Biochemist: Which surface of the target does the binder cover? We have an antibody Fv against an HMA domain-containing protein from Thermotogae.

The target: MKKVIIIEGMTCDHCVMHVKKELEKLEGVKILSVEIGKAIIEGENLDDNLIKEAVDEAGYEVKEIKENDDEEHHMEHKHHQHEKHHHGHHNKKEGHSGNCCH

The starting Fv: VH: QVQLQQSGGGLVQPGGSMKIFCAASGFKFSPYAYDWVRQSPEKGLEWVAEILSKSNDHETYYAESVKGRFTITRDDSKSRMSLQMNSLRAEDTGIYYCSGEIRKKSYWGQGTTVTVSS VL: DIQLTQTPLSLPVSLGDQASISCRSSQSFLDKPGSRFIHWYLQKPGQSPKLLIYKASKRASGVPDRFSGSGSGTDFTLKISSVEAEDLGVYFCSQTFSPTTFGGGTKLEIK

Structural biologist: Mostly a helical face, running from His14 to Lys25 and including Asp56 to Ala58, plus nearby strand and loop residues. Binder residues carry H: or L: for the heavy or light chain, target residues have no prefix, and numbering is sequential along each chain. All structures and effects here are predicted, with no binding measurements behind them.

Biochemist: Each step modifies the reference, our best design so far. What do H:p.Ser53Gly and H:p.Asp57Gln do in CDR-H2?

Structural biologist: They are expected to enhance affinity, and become the reference. Glycine keeps the backbone hydrogen bond to Glu24 but loses serine's side-chain bond, and glutamine gives up a salt bridge to Lys30. Those losses don't explain the gain, though the pose shifts and H:Ala33 now meets Lys21.

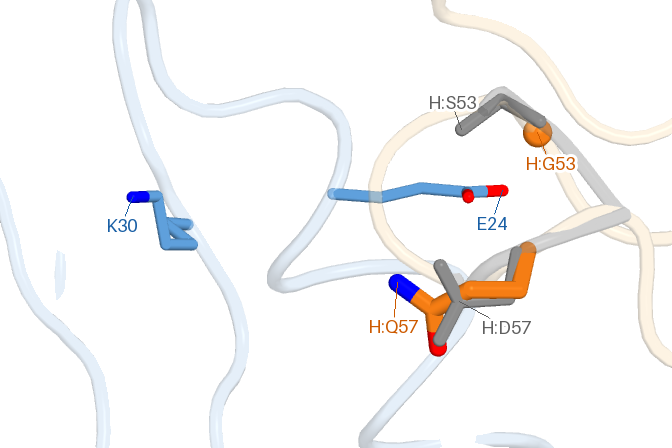
H:p.Ser53Gly and H:p.Asp57Gln near Glu24 and Lys30, with old side chains gray, new ones orange and target residues blue. Only one of the repeated predictions is pictured each time, with dashes for its possible hydrogen bonds; the text follows the consensus of the predictions, so the two can differ.

Biochemist: What about H:p.Gly53Phe and H:p.Ser55Val, with L:p.Ser98Lys in CDR-L3?

Structural biologist: They are expected to reduce affinity sharply. No reliable complex emerges, so new contacts can't be read. Both heavy-chain positions lie against Glu24 in the reference, and bulkier residues may crowd it.

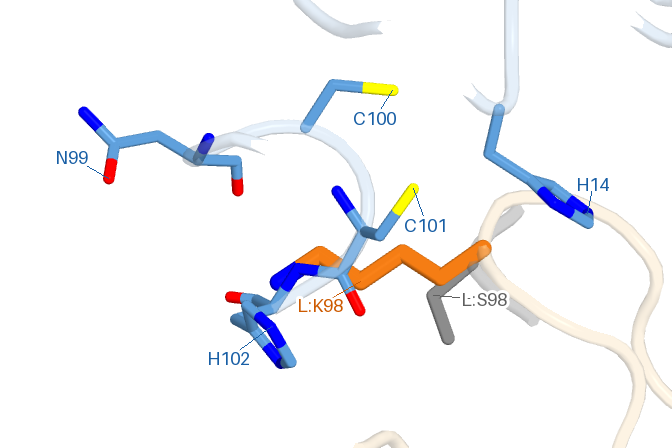
L:p.Ser98Lys laid onto the earlier pose, near His14 and Cys101.

Biochemist: And H:p.Pro31Arg in CDR-H1, with H:p.Ser55Ala?

Structural biologist: Affinity is expected to rise, so both are kept. Proline only grazes Glu24, whereas arginine reaches Glu27 for a salt bridge and bonds to the Lys25 backbone. Alanine loses serine's hydrogen bond to the Val29 backbone but still sits against Glu24 and Ile31.

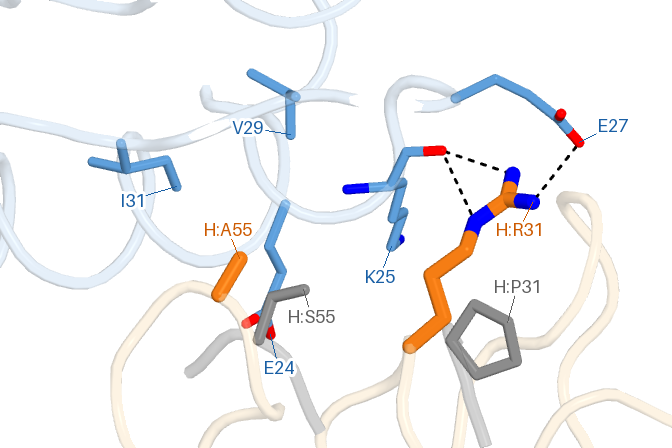
H:p.Pro31Arg and H:p.Ser55Ala with Glu24, Lys25, Glu27 and Ile31.

Biochemist: Next comes H:p.Leu52His, with L:p.Phe37Gly in CDR-L1.

Structural biologist: A large reduction in affinity is expected. Histidine retains leucine's contacts with Met17, Lys20 and Lys21, but is more polar. Glycine removes the ring lying on Gly59, and neighboring L:Arg36 loses its bonds to the Gly59 and Tyr60 backbone. Either mutation could be responsible.

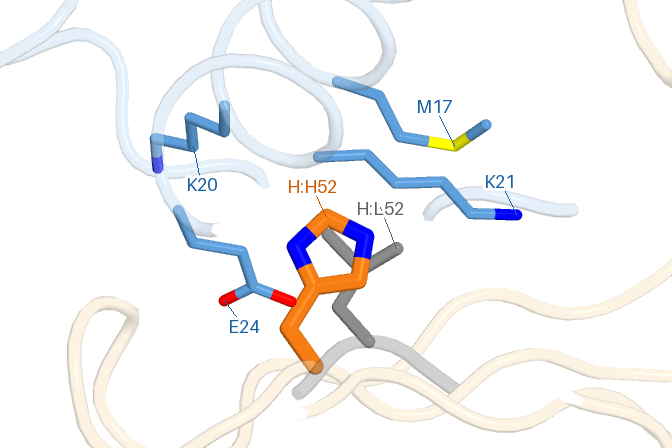
H:p.Leu52His among Met17, Lys20, Lys21 and Glu24.

Biochemist: How do L:p.Phe37Asp and L:p.Phe97Trp fare?

Structural biologist: They are expected to reduce affinity. Aspartate loses the Gly59 contact and may be unwelcome near acidic Asp56 and Glu57. Tryptophan keeps Cys100 but loses His96.

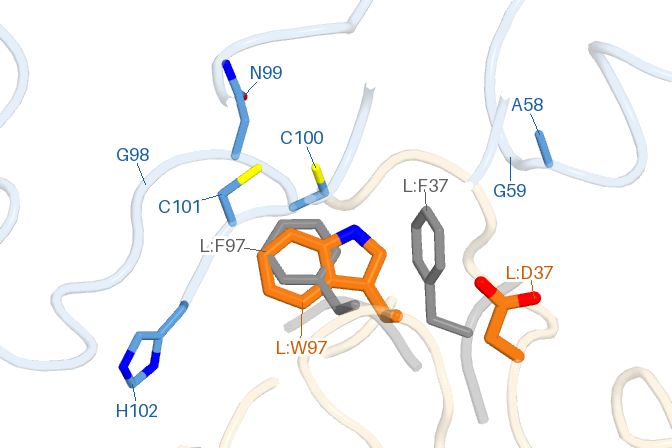
L:p.Phe37Asp and L:p.Phe97Trp near Ala58, Gly59 and Cys100.

Biochemist: Take H:p.Leu52Tyr with L:p.Gln27Arg.

Structural biologist: Expected affinity falls. Tyrosine bonds to the Met17 backbone but no longer rests against Met17 or Lys21, suggesting a ring fits less well than leucine. The light-chain position is peripheral with either residue.

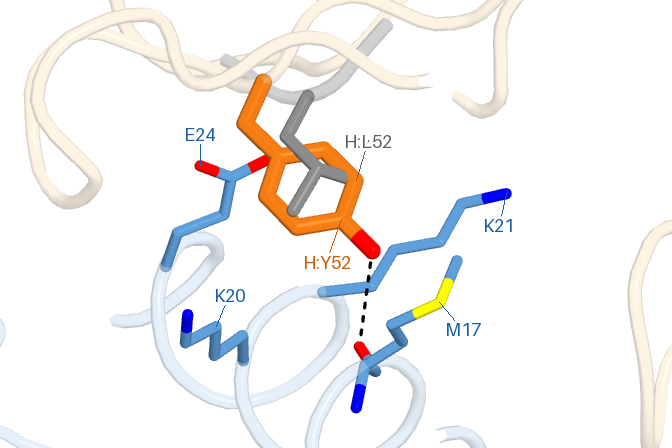
H:p.Leu52Tyr beside Met17, Lys20 and Lys21.

Biochemist: What follows from H:p.Glu50Gly and L:p.Phe37Tyr?

Structural biologist: This pair is expected to reduce affinity. Glycine erases the salt bridge to Lys21, while tyrosine only skims Gly59, where phenylalanine packs. Both losses plausibly matter.

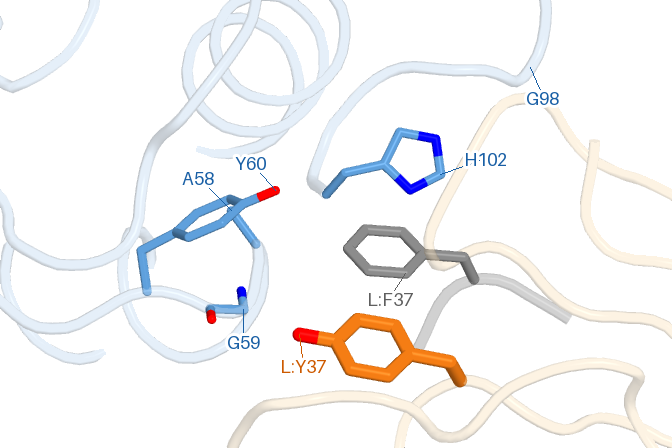
L:p.Phe37Tyr near Ala58, Gly59 and Tyr60.

Biochemist: And L:p.Ser98Gly with L:p.Pro99Phe?

Structural biologist: Affinity is expected to stay about level, so the reference stands. Glycine makes only glancing contacts, as serine does, and phenylalanine takes over proline's place on His14.

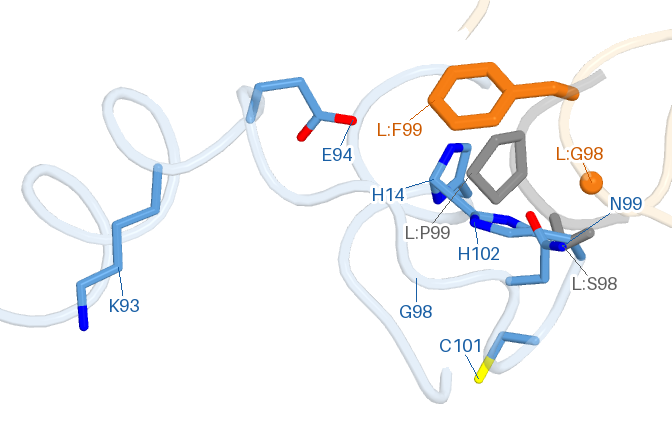
L:p.Ser98Gly and L:p.Pro99Phe near His14 and Cys101.

Biochemist: What of H:p.Arg31Asn and L:p.Leu30Ile?

Structural biologist: No real change in affinity is expected, and neither is kept. Asparagine loses arginine's bonds to Glu27 and Lys25, so these appear dispensable. The light-chain residue stays clear of the target.

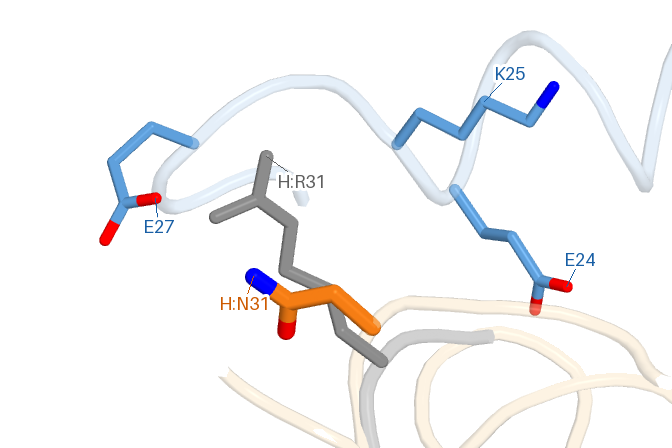
H:p.Arg31Asn with Glu24, Lys25 and Glu27.

Biochemist: Now H:p.Arg31Ile, L:p.Lys55Phe in CDR-L2, and L:p.Ser98Lys.

Structural biologist: Together they are expected to reduce affinity greatly. Isoleucine loses arginine's bonds, but so does the tolerated asparagine. I suspect phenylalanine more, since it still touches Asp56 and Glu57 but can't form lysine's salt bridges. L:Lys98, now against Cys100 and His102, also features in the earlier large drop.

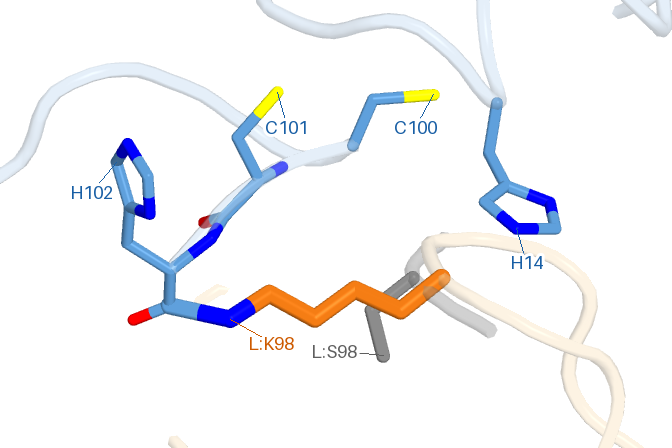
L:p.Ser98Lys near His14, Cys100 and His102.

Biochemist: How about L:p.Phe97Thr and L:p.Ser98Ile?

Structural biologist: A reduction in affinity is expected. Threonine trades packing on His96 and Cys100 for a backbone bond to His18. Isoleucine presses against His14, Met17 and His18, while L:Pro99 loses His14, so the extra bulk may displace the loop.

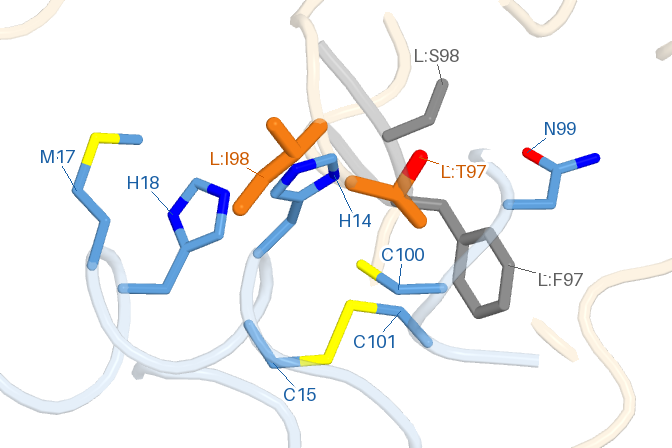
L:p.Phe97Thr and L:p.Ser98Ile near His14, Met17, His18 and Cys100.

Biochemist: Consider H:p.Glu101Asp in CDR-H3, with L:p.Ser98Ala.

Structural biologist: These are expected to enhance affinity, giving a new reference. The shorter acid keeps its salt bridge to Lys25 and remains near Glu22, but withdraws from Glu57, perhaps easing repulsion. Alanine's backbone hydrogen-bonds to His14, which serine only brushes. Their contributions can't be separated.

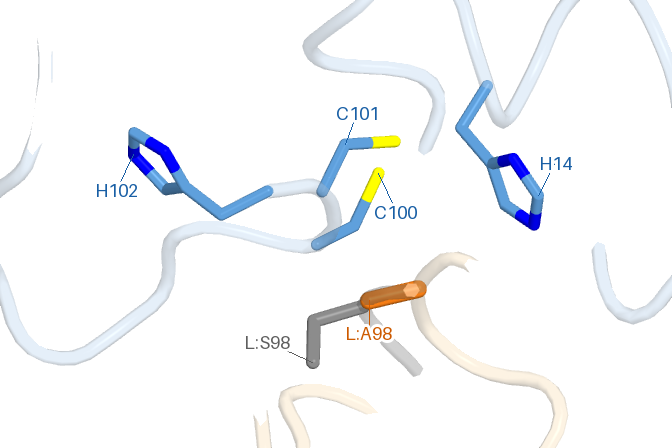
L:p.Ser98Ala near His14 and Cys101.

Biochemist: What happens with L:p.Phe97Ile, L:p.Pro99Phe and L:p.Thr100Gln?

Structural biologist: The trio is expected to enhance affinity and is carried forward. Isoleucine lies on Cys101 instead of Asn99 and Cys100, phenylalanine keeps His14 and swaps His102 for Met17, and glutamine, like threonine, makes no lasting contact. Better nonpolar coverage may outweigh H:Asp101 nearing Glu57 again. Since L:Phe99 also appears in a neutral step, context may matter.

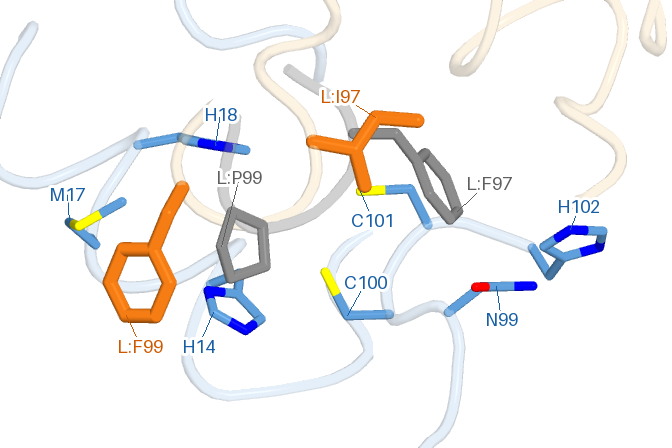
L:p.Phe97Ile and L:p.Pro99Phe with His14, Met17 and Cys101.

Biochemist: And H:p.Ala55Pro with H:p.Glu59Gln?

Structural biologist: Expected affinity drops steeply. Proline keeps Glu24 and Ile31 and adds Val29, but may strain the loop. Glutamine reduces the Lys20 salt bridge to a hydrogen bond, suggesting that the charge matters.

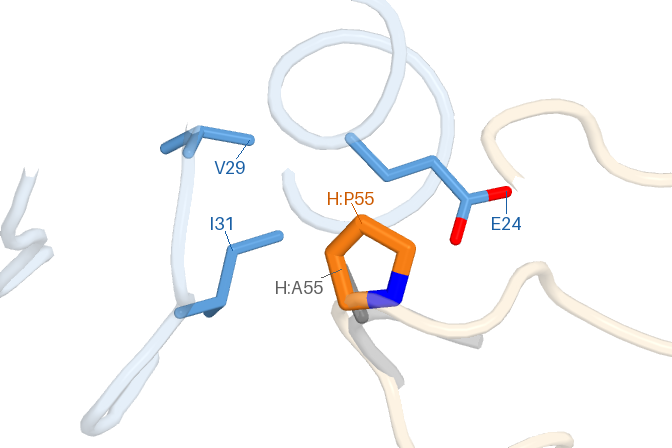
H:p.Ala55Pro beside Glu24, Val29 and Ile31.

Biochemist: What do H:p.Tyr32Leu and H:p.Ala55Gly give?

Structural biologist: They are expected to reduce affinity substantially. Leucine still touches Lys25, as tyrosine does, but H:Asp101 loses its salt bridge there. Glycine gains a backbone bond to Glu24 yet lacks the methyl that meets Ile31.

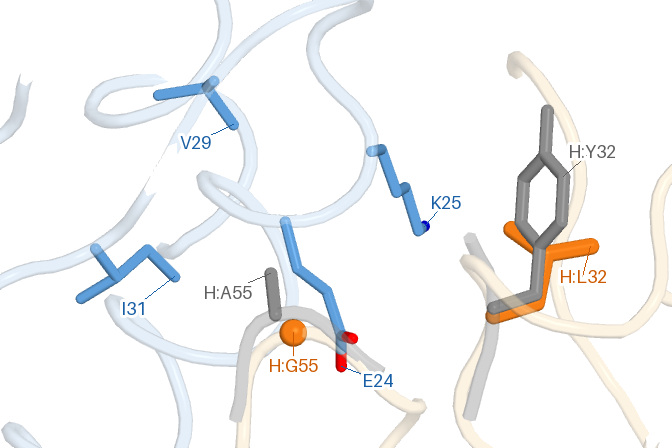
H:p.Tyr32Leu and H:p.Ala55Gly near Glu24, Lys25 and Ile31.

Biochemist: Take L:p.Asp31Asn, L:p.Pro33Met and L:p.Ser35Val in CDR-L1.

Structural biologist: They are expected to leave affinity much the same, and aren't adopted. The original residues have little or no contact. Asparagine reaches the His102 backbone and methionine Tyr60, while valine stays clear, so these peripheral additions seem to count for little.

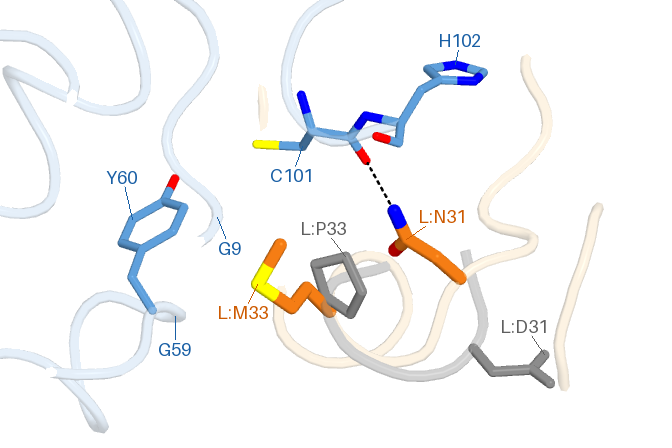
L:p.Asp31Asn and L:p.Pro33Met near Gly59, Tyr60 and His102.

Biochemist: And H:p.Lys105Glu with L:p.Pro33Met?

Structural biologist: Expected affinity holds steady, as does the reference. The charge reversal lies outside the interface, and methionine here merely brushes Gly59, like proline.

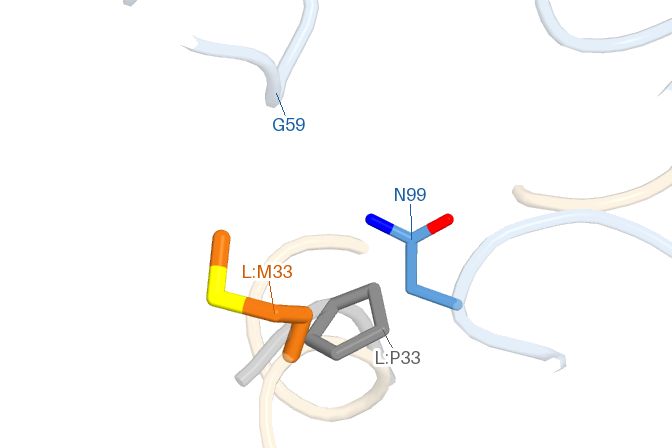
L:p.Pro33Met near Gly59 and Asn99, with the old binder laid onto the new pose.

Biochemist: What about H:p.Leu52Met and L:p.Asp31Asn?

Structural biologist: Affinity is expected to be essentially unchanged. Methionine keeps Lys20 and Lys21 and adds Met17, so another flexible nonpolar chain seems acceptable. Asparagine hardly reaches His102. The reference stays.

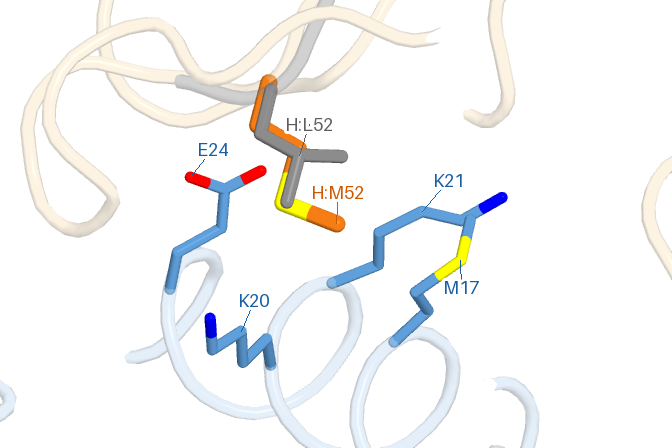
H:p.Leu52Met among Met17, Lys20 and Lys21.

Biochemist: Which design comes out best overall?

Structural biologist: The reference established by L:p.Phe97Ile, L:p.Pro99Phe and L:p.Thr100Gln. It also carries H:Arg31, H:Gly53, H:Ala55, H:Gln57, H:Asp101 and L:Ala98. Its interface is confidently modelled, and its expected affinity is far above the starting design's.

Its sequence: VH: QVQLQQSGGGLVQPGGSMKIFCAASGFKFSRYAYDWVRQSPEKGLEWVAEILGKANQHETYYAESVKGRFTITRDDSKSRMSLQMNSLRAEDTGIYYCSGDIRKKSYWGQGTTVTVSS VL: DIQLTQTPLSLPVSLGDQASISCRSSQSFLDKPGSRFIHWYLQKPGQSPKLLIYKASKRASGVPDRFSGSGSGTDFTLKISSVEAEDLGVYFCSQTIAFQTFGGGTKLEIK

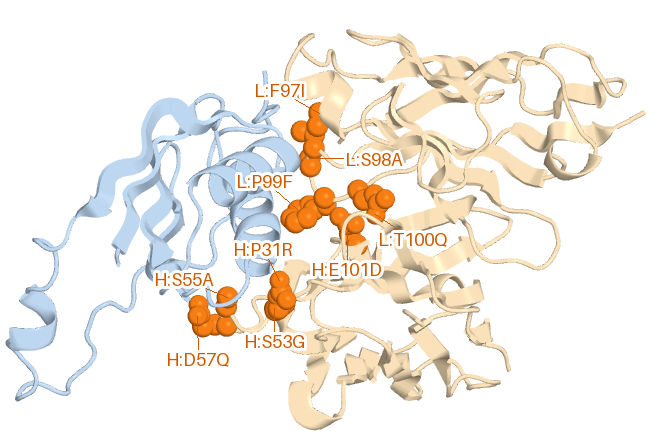
The final complex, with the target pale blue, the binder pale orange and side chains that differ from the start as orange spheres.

Biochemist: So what does this target want from a binder?

Structural biologist: Every step combines mutations, so individual preferences are inferences. The predictions favor matched charges: H:Glu59, H:Glu50 and H:Asp101 facing Lys20, Lys21 and Lys25, and L:Arg36 and L:Lys55 facing Asp56 and Glu57. They favor leucine or methionine at H:52, H:Tyr32 on Lys25, and small H:Gly53 and H:Ala55 beside Glu24, with H:Asn56 supplying hydrogen bonds. On the light chain, they favor L:Phe37 over His18, Gly59 and Tyr60, and a small L:Ala98 between nonpolar L:Ile97 and L:Phe99, covering His14, Met17 and Cys101. They argue against removing the charge pairs at the target's lysines or Glu57, replacing L:Phe37, putting rings at H:52 or bulk at L:98, and using glycine, proline or valine at H:55.